Side-chain swaps in a minibinder against SarZ

SarZ is a bacterial transcriptional regulator of the helix-turn-helix type. The site considered here is a mostly helical patch of its surface, where a proline and an isoleucine lie beside positively charged lysines.

The target sequence was: MDQDYKTYMKLENQLCFKLYAASRMVTSTYTQFLKPLGLTYTQYIVFLVLWEKDGITVGQLCEKLYLDNGTITPIIKKMQSQGYLERVRSSNDDRIVIIYLTDEGKKLQEKVKDIPKLMNGCLELSDEKKVQLYDLLQDFLNSNDSKKNRRQL

The starting minibinder, 94 residues long, was: MSFEEAVERMLALRREMVQASAEGRRKELAAAKEELFDVILELGDQYKDDPVLSEKIDDLFNFMIEVPIQRRPYDEEFTQQFLAHIAAIRAAKQ

All structures and binding outcomes below were computed, and none was tested by experiment.

The starting binder met SarZ with its second and third helices. From helix 2, E34 and D38 formed salt bridges with target K77, F37 rested on target P74, and L41 lay against target K77 and K78. From helix 3, D58 paired with target K78, F61 covered target P74 and K78, and I65 sat against target P74 and I75. Each step was built on, and compared with, the best design so far, called the baseline.

Step 1 tried M1→P + L41→I, and the model indicated improved binding. Binder position 1, in a loop, had no lasting contact with SarZ as either residue. At position 41, isoleucine lay against target K77 and K78 as leucine had, but the binder's pose shifted. Isoleucine branches closer to the backbone and may have fitted the lysines' hydrocarbon stems better, although neither swap was tested alone. Both entered the baseline.

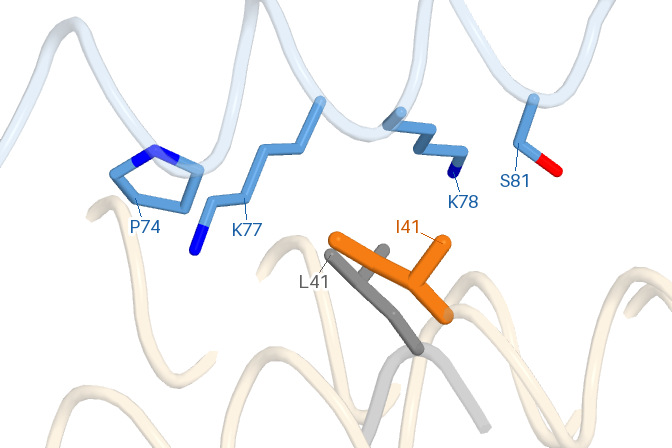
The L41→I swap near target P74, K77, K78 and S81, with the old side chain in gray, the new one in orange and target residues in blue. The close-ups each come from a single predicted structure, whose polar contacts are dashed; a bond that most other predictions lack is treated as absent in the text.

Step 2 was F61→H, and relative to the baseline, predicted binding deteriorated sharply. The phenylalanine on helix 3 had covered target P74 and K78, whereas the histidine variant could not be placed reliably on SarZ. Histidine keeps a flat ring but is smaller and more polar, which probably made it a poor partner for a proline ring and a lysine stem. The baseline kept F61.

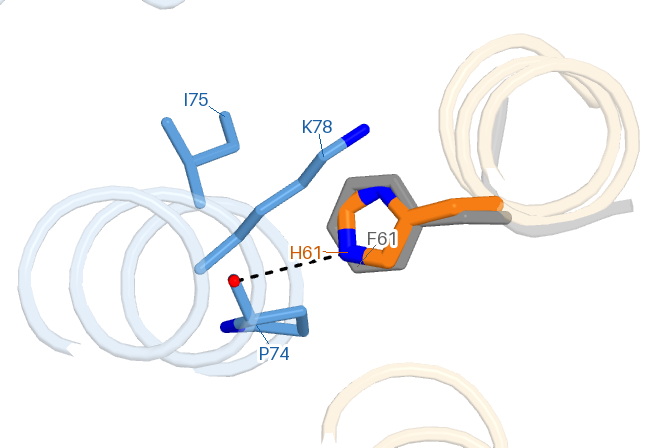
The F61→H swap with target P74, I75 and K78.

With I41→F in place in step 3, the binder was predicted to hold SarZ far more loosely. The ring kept the isoleucine's contacts with target K77 and K78 and also reached target P74, while the pose shifted. A plausible reading is that this helix 2 position could not take the extra bulk without displacing the binder, so touching more of the target did not mean fitting it better. I41 stayed.

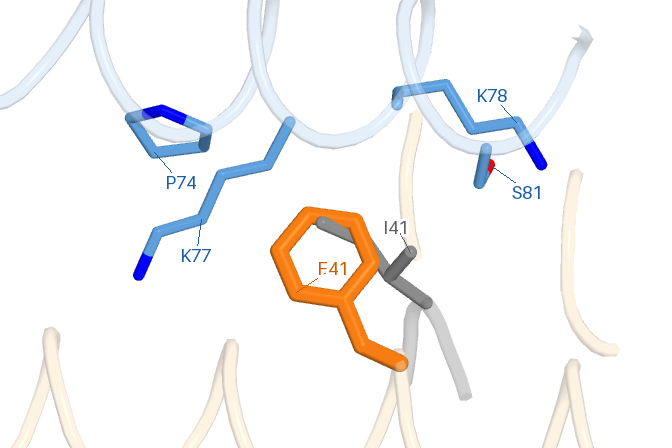
The I41→F swap with target P74, K77, K78 and S81.

Step 4 put F37→I on helix 2, and computed affinity fell below that of the baseline. Isoleucine still rested on target P74, and elsewhere binder I69 gained a contact with target Y20. Aromatic faces stack well on proline rings, so the smaller aliphatic side chain may have given up more than the new contact supplied. The swap was dropped.

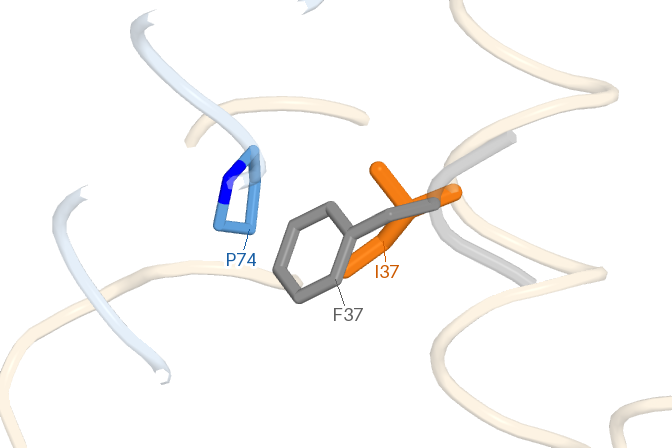
The F37→I swap beside target P74.

In step 5, introducing F37→V + I41→L + E55→D greatly decreased predicted affinity. Valine only grazed target P74, where phenylalanine had been well seated. Leucine, the starting residue at 41, still met target K77 and K78, and position 55 on helix 3 brushed target K35 as either acid. Thinner cover over the proline would agree with step 4, but the other swaps may have shared the cost. None was kept.

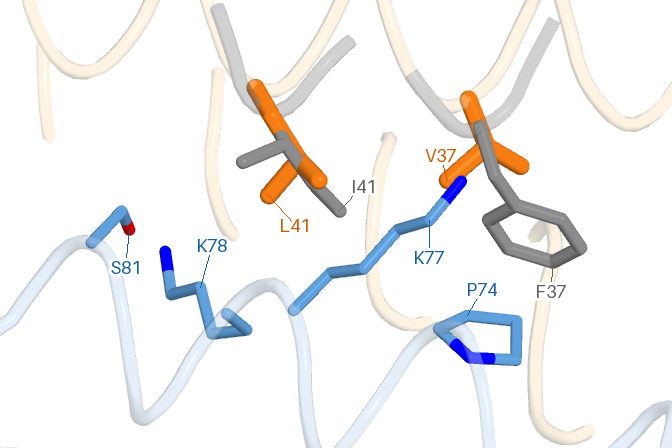
The I41→L and F37→V swaps with target P74, K77, K78 and S81.

Edited by F61→V + I69→L in step 6, the binder was expected to bind much less strongly. Of these helix 3 residues, F61 had lain across target P74 and K78, while I69 had no persistent partner. The variant gave no trustworthy arrangement on the target. Valine was probably too short to replace the ring, in line with the sensitivity seen in step 2, though an effect of I69→L could not be excluded. The baseline stood.

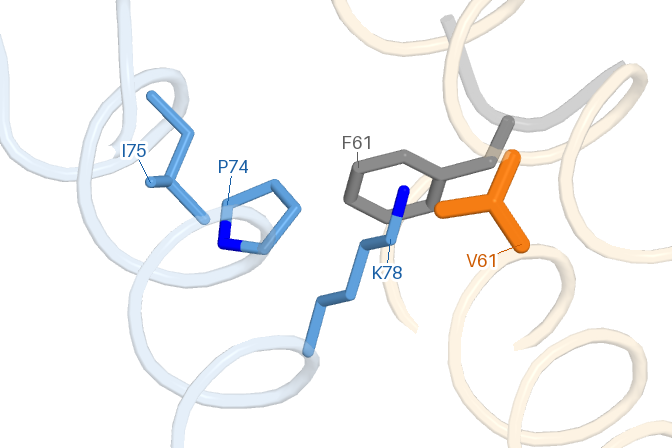
The F61→V swap with target P74, I75 and K78.

For K27→R + Q70→E + Y74→T in step 7, the model indicated improved binding. These binder positions lay in helix 2, helix 3 and a loop, respectively, and none engaged SarZ consistently before or after. The contacts therefore did not explain the gain, and no single swap could be credited. All three were carried into the baseline.

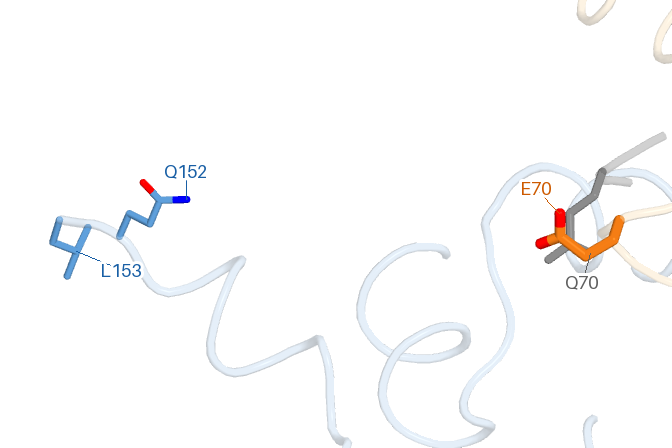
The Q70→E swap with target Q152 and L153.

Step 8 was D75→P + Q80→R, and against the new baseline, predicted binding deteriorated. Neither the binder's loop position 75 nor its helix 4 position 80 held a contact with the target in either form, leaving no explanation at the interface. Proline restricts a backbone, and both swaps made the binder more positive opposite a lysine-bearing site, but these were only possible causes. The pair was set aside.

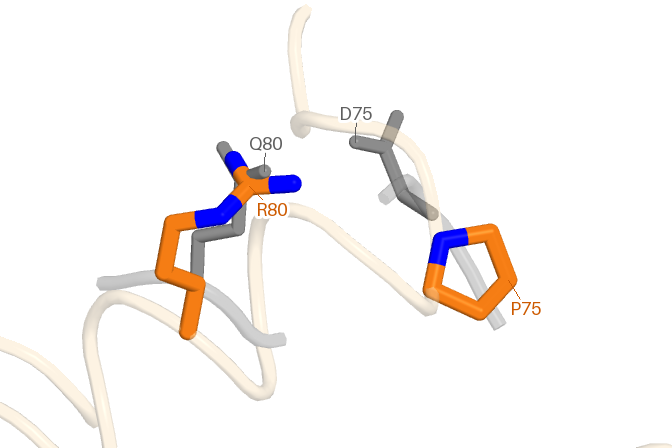
The D75→P and Q80→R swaps, with no target residue near enough to be drawn.

Once step 9 had made E34→D + D45→Q + F61→Y, the binder was predicted to bind more loosely. On helix 2, the shorter acid at 34 kept its salt bridge to target K77, and position 45 still only skimmed target S81. Tyrosine at 61 stayed against target K78 but met target P74 through a hydrogen bond to its backbone, in place of the earlier nonpolar contact. Binder I65 also lost touch with target I75. The hydroxyl may have gained its bond at the expense of nearby packing, although the swaps were not separated. All were discarded.

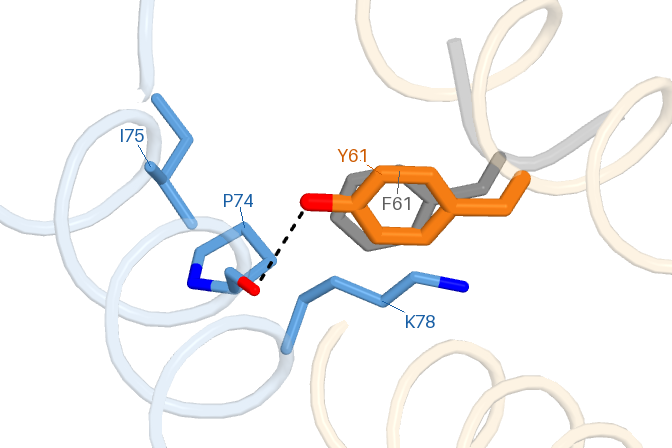
The F61→Y swap with target P74, I75 and K78.

Step 10 placed D45→S + D58→Q on the binder, and computed affinity dropped far below the baseline. Serine at 45 lost a marginal contact with target S81. On helix 3, the salt bridge from D58 to target K78 became a hydrogen bond from neutral glutamine. Losing the charge pair seemed the likelier cause, though each swap removed a negative charge near a positive patch. Both aspartates were retained.

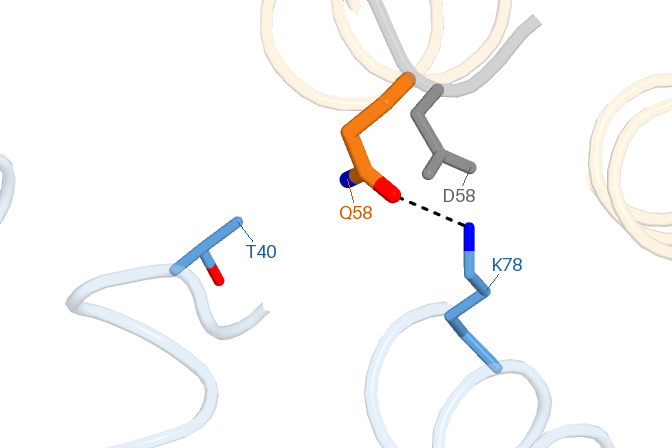
The D58→Q swap with target T40 and K78.

Introducing D38→W + F61→L + I65→Y in step 11 cut predicted affinity severely. In the baseline, D38 had paired with target K77, F61 had covered target P74 and K78, and I65 had met target P74 and I75. The variant had no dependable pose from which to read new contacts. It lost an acid and the ring at 61 while adding bulk on both helices, and any of these could have spoiled the fit. It was not carried forward.

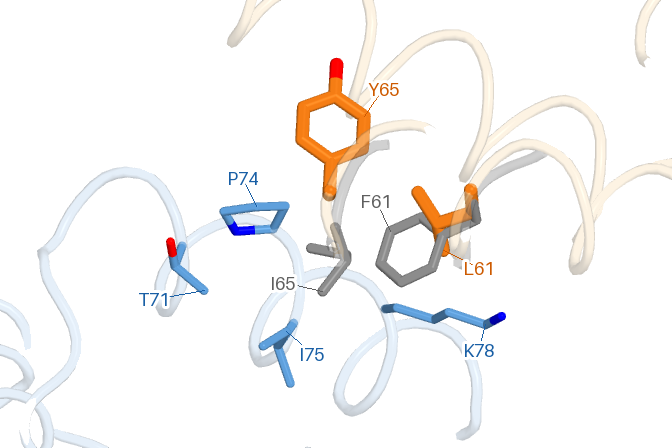
The I65→Y and F61→L swaps with target T71, P74, I75 and K78, the variant laid onto the earlier design's pose.

With D58→L + I65→M in step 12, the binder was expected to bind far less strongly. Again the model could not settle on a placement. Leucine had no charge to replace the pairing of D58 with target K78, and methionine was longer and more flexible than the isoleucine that had sat against target P74 and I75. Together with step 10, this suggested a need for the acid at 58, though neither step changed it alone. The baseline was unchanged.

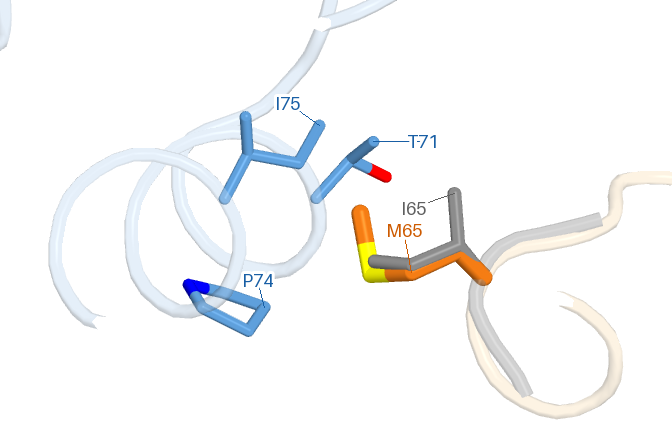
The I65→M swap with target T71, P74 and I75, the variant laid onto the earlier design's pose.

For P68→Q in step 13, the model indicated greatly improved binding. Proline at this helix 3 position had made no stable contact with SarZ. Glutamine formed a hydrogen bond to the backbone of target G70 and lay against target T71, and neighboring binder I69 also gained a contact with T71. Glycine leaves its backbone accessible, which suits a long side chain ending in an amide. Removing proline may also have let the helix adopt a more regular shape. As a lone swap, P68→Q could be credited with the gain, and it joined the baseline.

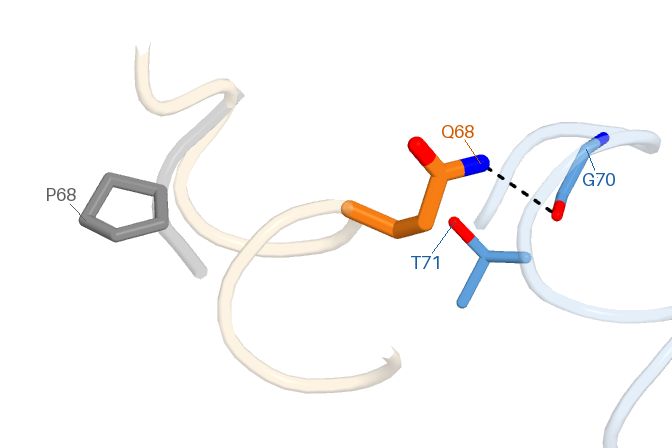
The P68→Q swap with target G70 and T71, the old binder laid onto the new pose.

Step 14 was R71→P, and predicted binding weakened relative to that baseline. Binder position 71, in the loop after helix 3, had no regular target partner as either residue, so the contacts offered no explanation. Proline may have constrained the loop unfavorably. The arginine remained.

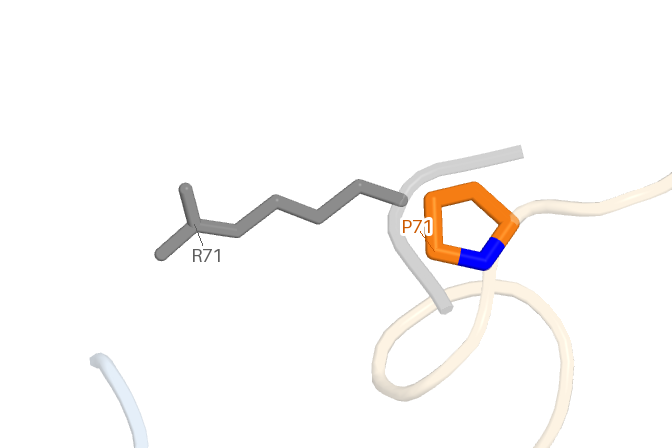
The R71→P swap, with the old binder laid onto the new pose and no target residue near enough to be drawn.

Once I65→F + Q68→S + I69→F were made in step 15, the binder was predicted to hold the target much more loosely. Phenylalanine at 65 kept target I75 and reached target T42 and T71, but left P74. Serine at 68 lost the glutamine's contacts with target G70 and T71, presumably for lack of reach. At 69, isoleucine had touched target L67 and T71, whereas phenylalanine met only T71. Undoing the contacts of step 13 probably mattered, and the larger rings may also have fitted poorly along helix 3. None of the swaps was adopted.

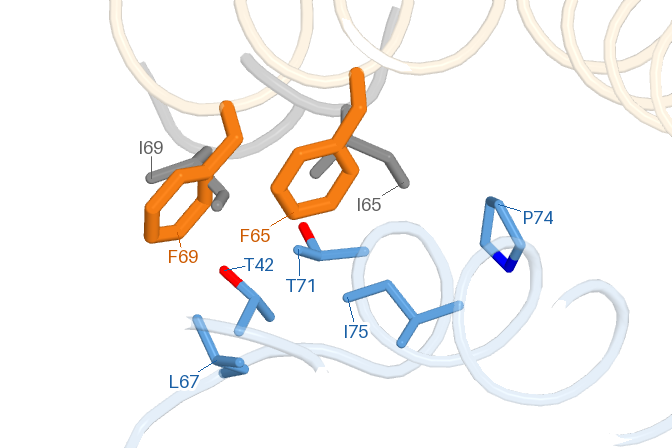
The I65→F and I69→F swaps with target T42, L67, T71, P74 and I75.

Step 16 put M17→I on the binder, and computed affinity roughly matched the baseline. This helix 1 position made no sustained contact with SarZ before or after, consistent with a tolerated exchange of hydrophobic residues away from the interface. The baseline kept M17.

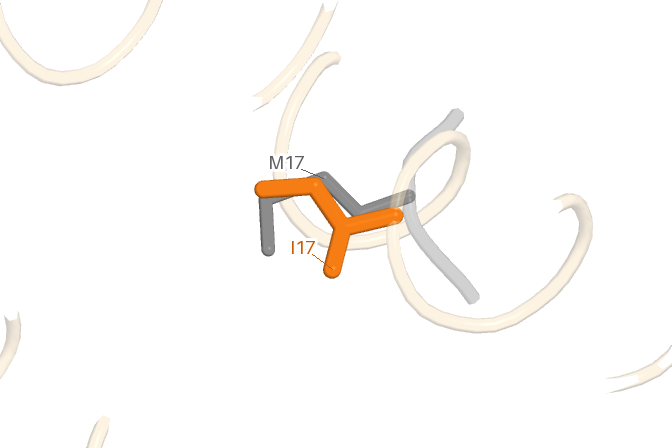
The M17→I swap, with no target residue near enough to be drawn.

The best design overall was the one from step 13, carrying M1→P + K27→R + L41→I + P68→Q + Q70→E + Y74→T. Its predicted binding was far better than that of the start, and its interface was modelled with confidence.

Its sequence was: PSFEEAVERMLALRREMVQASAEGRRRELAAAKEELFDVIIELGDQYKDDPVLSEKIDDLFNFMIEVQIERRPTDEEFTQQFLAHIAAIRAAKQ

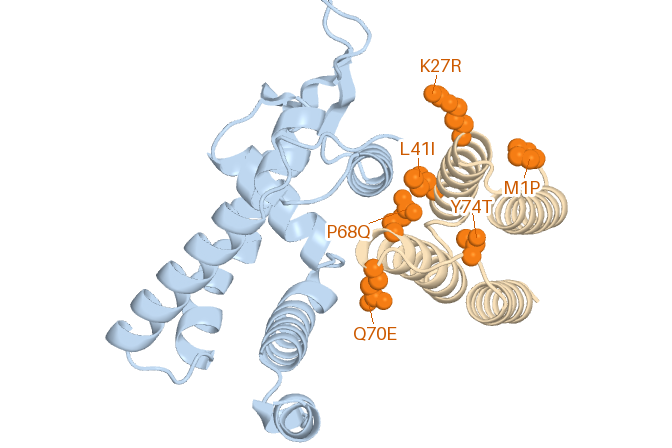
The whole final complex, with SarZ in pale blue, the binder in pale orange and the side chains that differ from the start as orange spheres.

Against this SarZ site, the predictions favored a closely fitted nonpolar center bordered by acids. The center consisted of phenylalanines at binder positions 37 and 61 over target P74, with isoleucine at 41 along target K77 and K78 and at 65 against target P74 and I75. Binder E34 and D38 paired with target K77, and D58 with target K78, although the acids and I65 were only ever changed alongside other residues. Farther along helix 3, the predictions favored glutamine at 68 to reach the backbone of target G70, accompanied by isoleucine at 69 against target L67 and T71.

The predictions disfavored smaller aliphatic residues at binder position 37, histidine at 61, an aromatic ring at 41 and proline at 68 or 71. On the less direct evidence of combined swaps, they also argued against the other replacements tried for F61, a neutral residue at 58, bulky rings at 65 and 69, and a side chain at 68 too short to reach the target's backbone.